Mutations in an antibody Fv against the ribonuclease P protein

The target is the bacterial ribonuclease P protein component: MGKLSERLTKKEIDELMREGIKIREKSLTFIYKKKESLKVAFIPVGTKKAVERNRLKRKVREIFLKYQDSFKKIWIAIIIPPFVIKRDNLVISKDFERFLWRLKNEEVDININ

The starting Fv, its heavy (H:) and light (L:) chains each numbered sequentially, is: VH: QVQLQESGPGLVKPSETLSLTCTVSGFSVSDYNLHWVRQAPGKGLEWLGVIYHSGETSYNTPFTSRLTISVDTSKNQFSLKLSSVTAADTAVYYCAREGYYASDHWGQGTLVTVSS VL: EIVLTQSPDFQSVTPKEKVTITCRASQSVYYFLHWYQQKPDQSPKLLIKHASILESGIPSRFSGSGSGTDFTLTINSLEAEDAATYYCQQSFSLPDTFGQGTKLEIK

Structure prediction before any mutation:
């Protein structure tokens, strides 16, 4: 895939929330499940205004893109609290690095070959 | 068999630091997210914070300036320090292990009284 | 912060009857809602995880349902040993939060 991963549909998000594994990191929470392709949802929480929600999504999406090629055969929902808008990008990046480390080293065969 | 046991002083003076240790067996502290929860006498459960298997921590908002959770892998223990305590910090303190989705094993709890 | 509101606060119940306890979240937690039982002078015990999954070793008279903001714990045919305080807890969004508790007493 040469472009950003496909987006999860509402039905796919519900399935992921029902059946996925939750990994909490310092700033972000990741809910994931093994699948045949990469799909990602960016889910702001605790904010009402569309502009603020879109800013949160954009910030985290831009950081995710740096790691996109390290994720394969997985659906991921990324839960984004409001304080992330003010959080240093380096801190957010470390959440992605710790999530990837856990995926590779702990338990789940995601077919990262 | 999975077990968690809290230990530490039962009495702490106001303004001092409350310090507790959770000793675990049947699993490694480095493999699980580990929580502290407290319960004031006659009251409900209050989540204090978590230490992730990565070593990172997250604390409940009222405690961010006073709470430290740490792990000692060599002793298979994790601990809680709560600074500048008042009578409002009198509670039973529980350590708990996060299993699949939820906290599946809890310690017996230890009462800490903050009194002069 | 996600507030969990349980209902009722107290209930005095007769053995063998069906008991329903509700938990309402101030915003969606999807399925990340868990139920704990706490008997007097004991630590909490996990009953139901992820809205509806019965924890190993818990009697089948306990069940959970719901998603999003509205959740229910059901005890079919109450036993005397079920006298306890029941708490819901969400783990969807930090900080984790508990409901205020529902105390069940035996008539």
């Amino acid at each position: 895939m040469g472009k950003l991963s496909e987006r999860l549909t509402k039905k796919e998000i519900d399935e992921l929330m029902r059946e996925g594994i939750k990994i909490r990191e310092k700033s972000l929470t990741f809910i994931y499940k093994k699948k045949e392709s990469l799909k990602v949802a960016f889910i702001p929480v605790g904010t009402k205004k569309a502009v603020e929600r879109n800013r949160l999504k954009r910030k985290v999406r831009e950081i995710f893109l740096k790691y996109q090629d390290s994720f394969k055969k997985i659906w991921i929902a990324i839960i984004i609290p409001p304080f992330v808008i003010k959080r240093d990008n380096l801190v957010i990046s470390k959440d992605f690095e710790r999530f990837l480390w856990r995926l590779k080293n702990e338990e789940v065969d995601i077919n990262i070959n | 068999q999975v077990q968690l046991q809290e230990s530490g002083p039962g009495l702490v003076k106001p303004s001092e630091t409350l310090s507790l240790t959770c000793t675990v067996s049947g699993f490694s502290v480095s493999d699980y997210n580990l929580h502290w929860v407290r319960q004031a006498p006659g009251k409900g459960l209050e989540w204090l914070g978590v230490i992730y298997h990565s070593g990172e921590t997250s604390y409940n908002t009222p405690f961010t300036s006073r709470l430290t959770i740490s792990v000692d892998t060599s002793k298979n223990q994790f601990s809680l320090k709560l600074s500048s305590v008042t009578a409002a910090d009198t509670a039973v303190y529980y350590c708990a292990r996060e299993g699949y989705y939820a906290s599946d094993h809890w310690g017996q709890g230890t009462l800490v009284t903050v009194s002069s | 912060e996600i507030v969990l509101t349980q209902s009722p606060d107290f209930q005095s119940v007769t053995p063998k009857e069906k008991v329903t306890i509700t938990c309402r979240a101030s915003q969606s937690v999807y399925y990340f809602l868990h139920w704990y039982q706490q008997k007097p002078d004991q630590s909490p015990k996990l009953l139901i995880k992820h809205a509806s999954i019965l924890e190993s070793g818990i009697p089948s008279r306990f069940s959970g349902s719901g998603s999003g903001t509205d959740f229910t714990l059901t005890i079919n045919s109450l036993e005397a040993e079920d006298a306890a305080t029941y708490y819901c807890q969400q783990s969807f969004s930090l900080p984790d939060t508990f409901g205020q508790g529902t105390k069940l007493e035996i008539k």

All structures and effects described here come from comparing computed models, not from measurement.

Problem. L:Ser93 in CDR-L3 only grazes target Val45. What does L:Ser93Met do?

Solution. Computed binding goes up, and this variant becomes the running best. Methionine packs against Val45, probably because its longer, nonpolar side chain reaches a surface that serine cannot cover. CDR-H2 also gains contacts with target Glu25, Lys26 and Arg98.

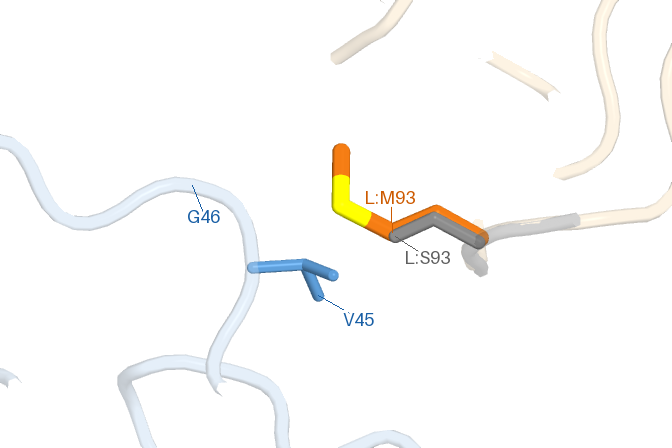
L:Ser93Met, with the old side chain gray, the new one orange, and target Val45 and Gly46 blue. Only one of the repeated predictions is pictured each time, with dashes for its possible hydrogen bonds; a bond that most other predictions lack is treated as absent in the text.

Problem. H:Glu56 in CDR-H2 lies against target Lys26 and forms a salt bridge with Arg98, while H:Tyr100 in CDR-H3 rests on target Ile110. How does H:Glu56Asp/H:Tyr100Gln fare?

Solution. The pair is predicted to be beneficial and is carried forward. Aspartate keeps both of glutamate's interactions, while glutamine just brushes target Gly20, Ile21 and Lys22. These contacts do not explain the gain, and neither mutation can be credited alone.

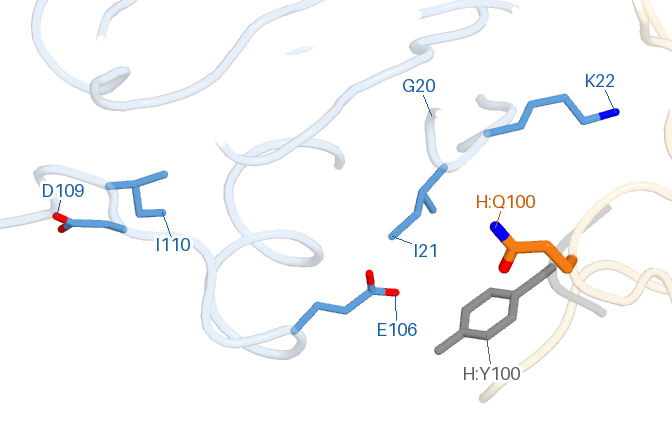
H:Tyr100Gln with target Gly20, Ile21, Lys22 and Ile110.

Problem. H:Ser54 in CDR-H2 touches target Arg98, and H:Glu98 in CDR-H3 forms a salt bridge with target Arg24. What follows from H:Ser54Asp/H:Glu98Asp?

Solution. Computed binding goes down sharply, so the variant is set aside. H:Asp54 gains a salt bridge to target Arg98, but H:Asp98 makes no lasting contact, and H:His53 loses its hydrogen bonds to target Glu25 and Arg102. The shorter acid may fall short of Arg24, though the disturbance in CDR-H2 could matter as much.

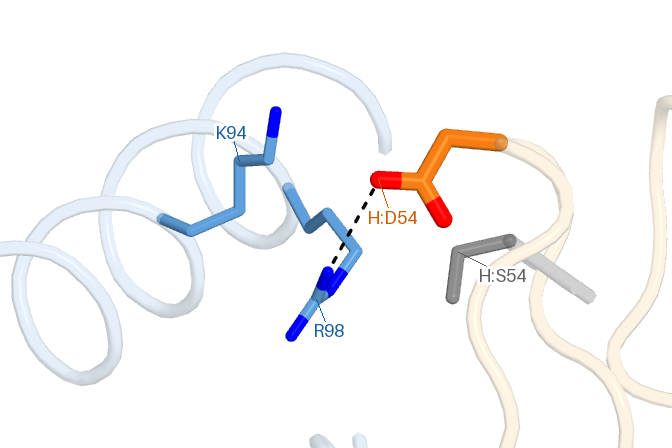
H:Ser54Asp with target Lys94 and Arg98.

Problem. L:Tyr31 in CDR-L1 hydrogen-bonds to target Asp14 and lies across the helical residues Asp14, Met17 and Arg18. What is the effect of L:Tyr31Ala?

Solution. It is predicted to be strongly deleterious and is not kept. Alanine scarcely reaches Met17, and neighboring L:Phe32 also loses its packing there. The tyrosine probably anchors this loop, its ring covering the helix while its hydroxyl engages the acid.

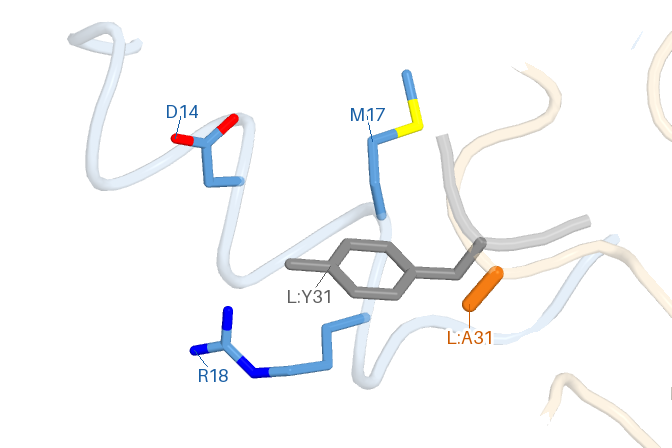
L:Tyr31Ala with target Asp14, Met17 and Arg18.

Problem. H:His53 in CDR-H2 hydrogen-bonds to target Glu25 and Arg102 and leans on the latter. L:Phe92 in CDR-L3 covers target Val45 and Ile79. How does H:His53Met/L:Phe92Asn compare with the running best?

Solution. This variant is predicted to diminish binding greatly and is dropped. Methionine still meets Arg102 but lacks the hydrogen bonds, and asparagine hardly engages Val45 or Ile79. A small polar residue likely suits that hydrophobic patch poorly, although the two effects cannot be separated.

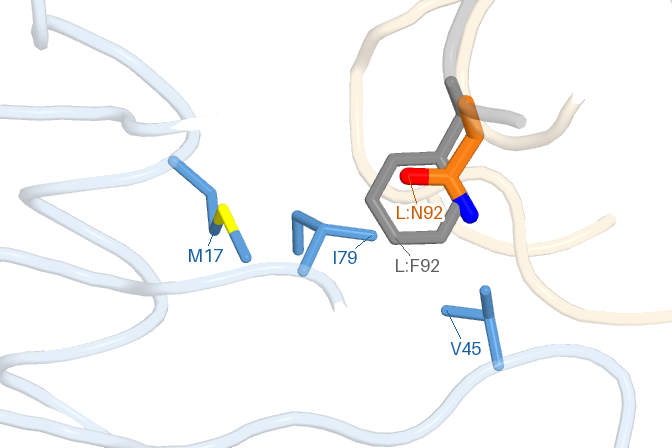
L:Phe92Asn with target Met17, Val45 and Ile79.

Problem. With H:His53 still bonded to target Glu25 and Arg102, what does H:His53Tyr do by itself?

Solution. The mutation is predicted to be neutral, and histidine stays. Tyrosine keeps the hydrogen bond to Glu25 and packs against target Glu25, Trp101 and Arg102. The broader contact may offset the lost bond to Arg102.

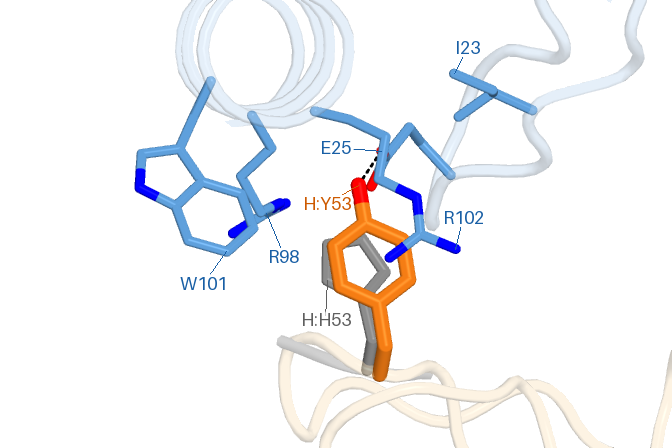
H:His53Tyr with target Glu25, Trp101 and Arg102.

Problem. H:Ser58 in CDR-H2 makes only glancing contact with target Lys26. What happens with H:Ser58Phe?

Solution. Computed binding falls steeply, leaving the running best unchanged. The ring merely skims target Phe83, while H:Tyr52 and H:Thr57 lose contacts with Lys26 and H:His53 loses its bond to target Glu25. The added bulk seems to unsettle the loop while offering little in return.

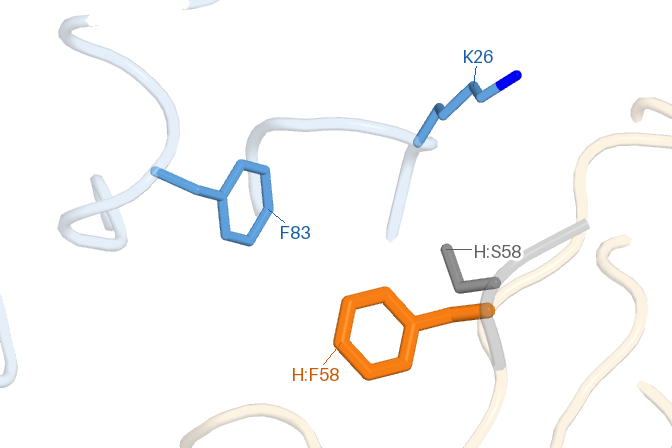
H:Ser58Phe with target Lys26 and Phe83.

Problem. H:His53 links target Glu25 and Arg102, and L:Tyr30 in CDR-L1 sits on target Met17. What comes of H:His53Trp/L:Tyr30Ile?

Solution. Together they are predicted to be strongly deleterious, and neither is retained. Tryptophan bonds to Glu25 and spreads over target Arg98, Trp101 and Arg102, and isoleucine still touches Met17. However, the Fv shifts on the target, and L:Leu94 comes away from target Arg24. That movement may be the cost, and either mutation could cause it.

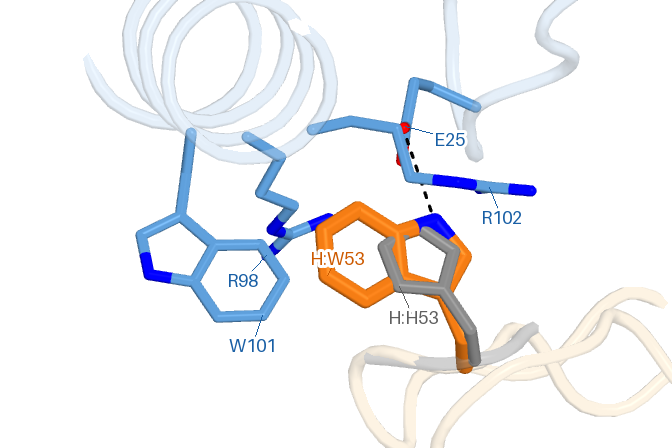
H:His53Trp with target Glu25, Arg98, Trp101 and Arg102.

Problem. H:Gln100 lightly touches target Gly20, Ile21 and Lys22. How does H:Gln100Pro turn out?

Solution. Computed binding is essentially unchanged, so glutamine remains. Proline makes only faint contact with Lys22. The glutamine side chain apparently contributes little in this design, and the loop seems to accept a stiffer backbone.

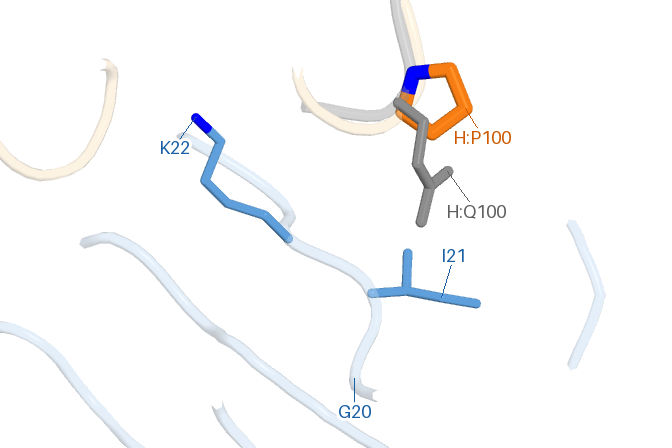
H:Gln100Pro with target Gly20, Ile21 and Lys22.

Problem. H:Tyr52 in CDR-H2 lies along target Arg24, Glu25 and Lys26, while H:Gln100 skirts target Gly20 to Lys22. What does H:Tyr52Arg/H:Gln100Tyr do?

Solution. A large drop in computed binding rules this variant out. Arginine bonds to the backbone of Arg24 and Glu25, and H:Tyr100 meets target Ile21, but H:His53, H:Ser54 and H:Thr57 all lose contacts. A positive charge near Arg24 and Lys26 may disrupt CDR-H2, though the variant does not isolate it.

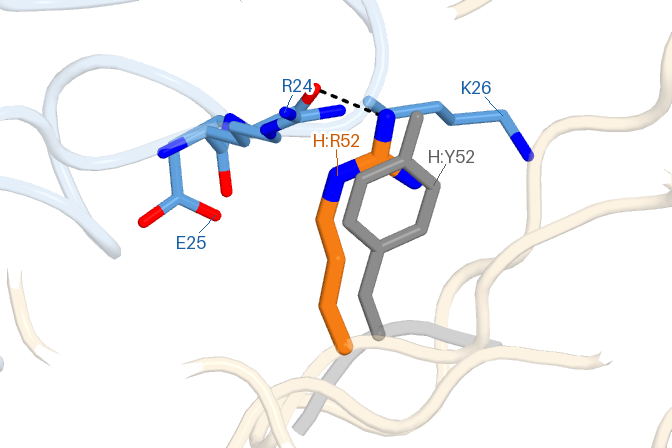
H:Tyr52Arg with target Arg24, Glu25 and Lys26.

Problem. H:Asn33 in CDR-H1 hydrogen-bonds to the backbone of target Arg24. What is the result of H:Asn33Asp?

Solution. It is predicted to be neutral and is not adopted. Aspartate trades the backbone bond for a salt bridge with target Arg102. H:Glu98 gains a bridge to target Lys22, while L:Leu94 loses its packing on Arg24, so gains and losses plausibly cancel.

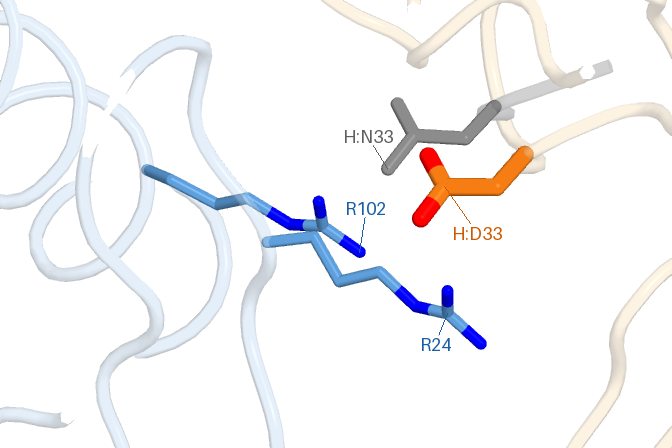
H:Asn33Asp with target Arg24 and Arg102.

Problem. The ring of H:Tyr52 spans target Arg24, Glu25 and Lys26. How does H:Tyr52Val fare?

Solution. Computed binding holds about level, and tyrosine stays. Valine reaches only Arg24, which loses contacts with L:Ser91 and L:Leu94. The contacts do not explain this tolerance, but it suggests that a smaller nonpolar side chain is enough here.

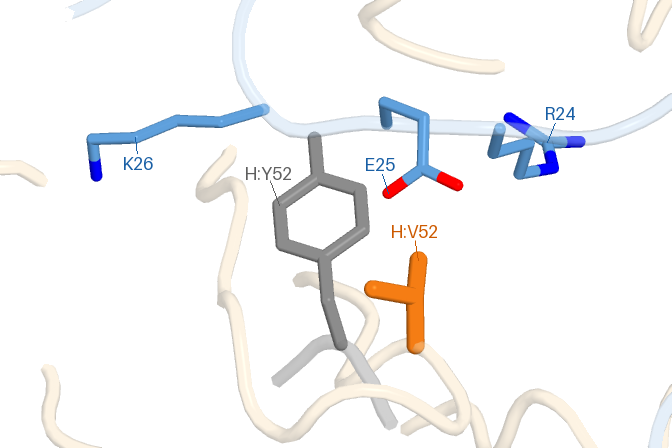
H:Tyr52Val with target Arg24, Glu25 and Lys26.

Problem. Given the hydrogen bonds from H:His53 to target Glu25 and Arg102, what follows from H:His53Gln?

Solution. The prediction is neutral, and the running best stands. Glutamine keeps the bond and packing with Arg102 but not the bond to Glu25, so one polar partner may suffice. H:Glu98 also loses its salt bridge to target Arg24, suggesting that this bridge is not indispensable.

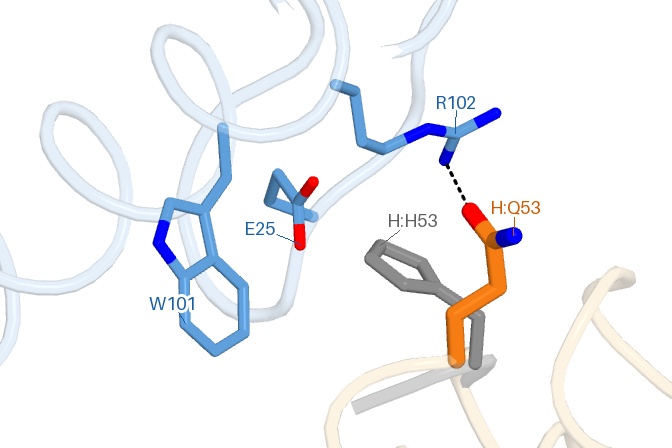
H:His53Gln with target Glu25, Trp101 and Arg102.

Problem. L:Phe92 rests against target Val45 and Ile79. What does L:Phe92Leu do?

Solution. The mutation is predicted to boost binding and joins the running best. Leucine keeps both contacts, while H:Gln100 now packs against target Ile21 and H:Tyr101 against target Lys22. A more compact hydrophobic residue may satisfy the patch while letting CDR-H3 settle closer.

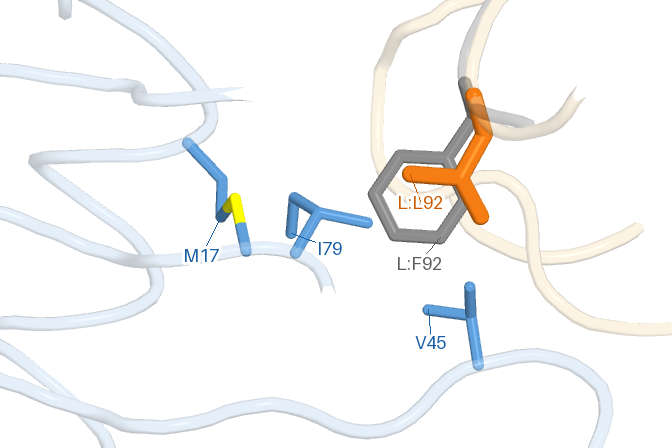
L:Phe92Leu with target Met17, Val45 and Ile79.

Problem. H:Asp56 touches target Lys26 and pairs with target Arg98, and H:Glu98 pairs with target Arg24. What happens with H:Asp56Tyr/H:Glu98Tyr?

Solution. Computed binding goes down, and the variant is discarded. H:Tyr56 packs against and hydrogen-bonds to Arg98, but H:Tyr98 only grazes Arg24. Both salt bridges are gone, along with contacts from H:Asn33, H:Tyr52 and H:His53. Acids probably suit this basic surface better, though each mutation's share is unknown.

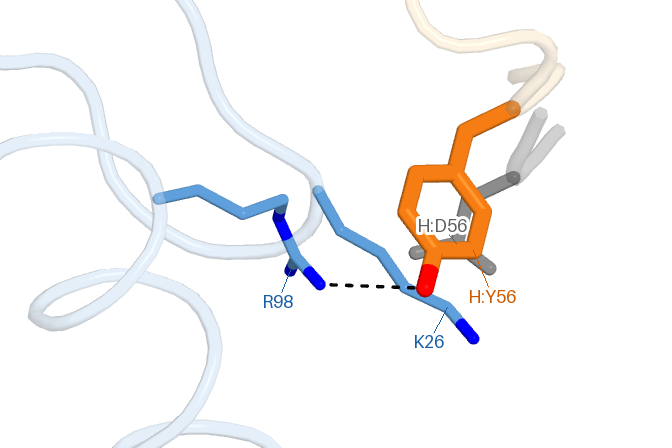
H:Asp56Tyr with target Lys26 and Arg98.

The best design overall carries H:Glu56Asp/H:Tyr100Gln/L:Phe92Leu/L:Ser93Met. Its interface is modelled with confidence, and its computed binding is far better than that of the starting Fv.

Its sequence is: VH: QVQLQESGPGLVKPSETLSLTCTVSGFSVSDYNLHWVRQAPGKGLEWLGVIYHSGDTSYNTPFTSRLTISVDTSKNQFSLKLSSVTAADTAVYYCAREGQYASDHWGQGTLVTVSS VL: EIVLTQSPDFQSVTPKEKVTITCRASQSVYYFLHWYQQKPDQSPKLLIKHASILESGIPSRFSGSGSGTDFTLTINSLEAEDAATYYCQQSLMLPDTFGQGTKLEIK

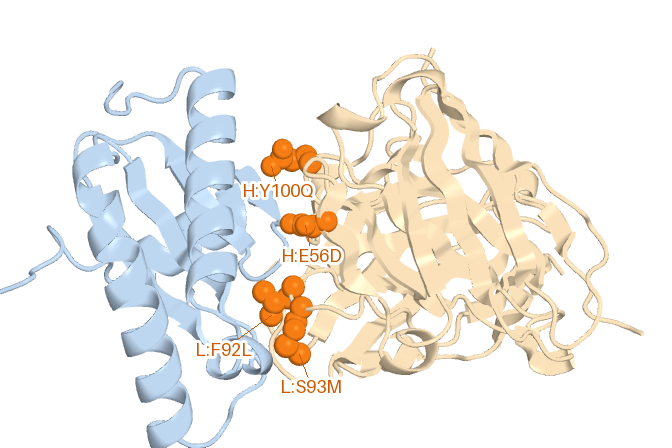
The final complex, with the target pale blue, the binder pale orange, and side chains that differ from the start as orange spheres.

Against this target, the predictions favor hydrophobic side chains in CDR-L3: leucine at L:92 on target Val45 and Ile79, and methionine at L:93 on target Val45, Gly46 and Pro81. They also favor keeping L:Tyr31 on the target helix bearing Asp14, Met17 and Arg18, flanked by L:Tyr30 and L:Phe32.

Across the target's basic surface, the favored design places H:Asp56 against target Arg98, and H:Glu98 and L:Asp96 against target Arg24. H:52 accepts tyrosine or valine. H:53 accepts histidine, tyrosine or glutamine, each able to hydrogen-bond to target Glu25 or Arg102, and H:100 accepts glutamine or proline.

The predictions argue against trimming L:31 to alanine or putting a bulky ring at H:58. Less certainly, because these appear only in paired mutations, they disfavor a small polar residue at L:92, a positive charge at H:52, methionine or tryptophan at H:53, and replacing H:Glu98. Above all, they favor side chains that fit without pulling their neighbors off the target, since a new salt bridge or extra packing does not by itself raise computed binding.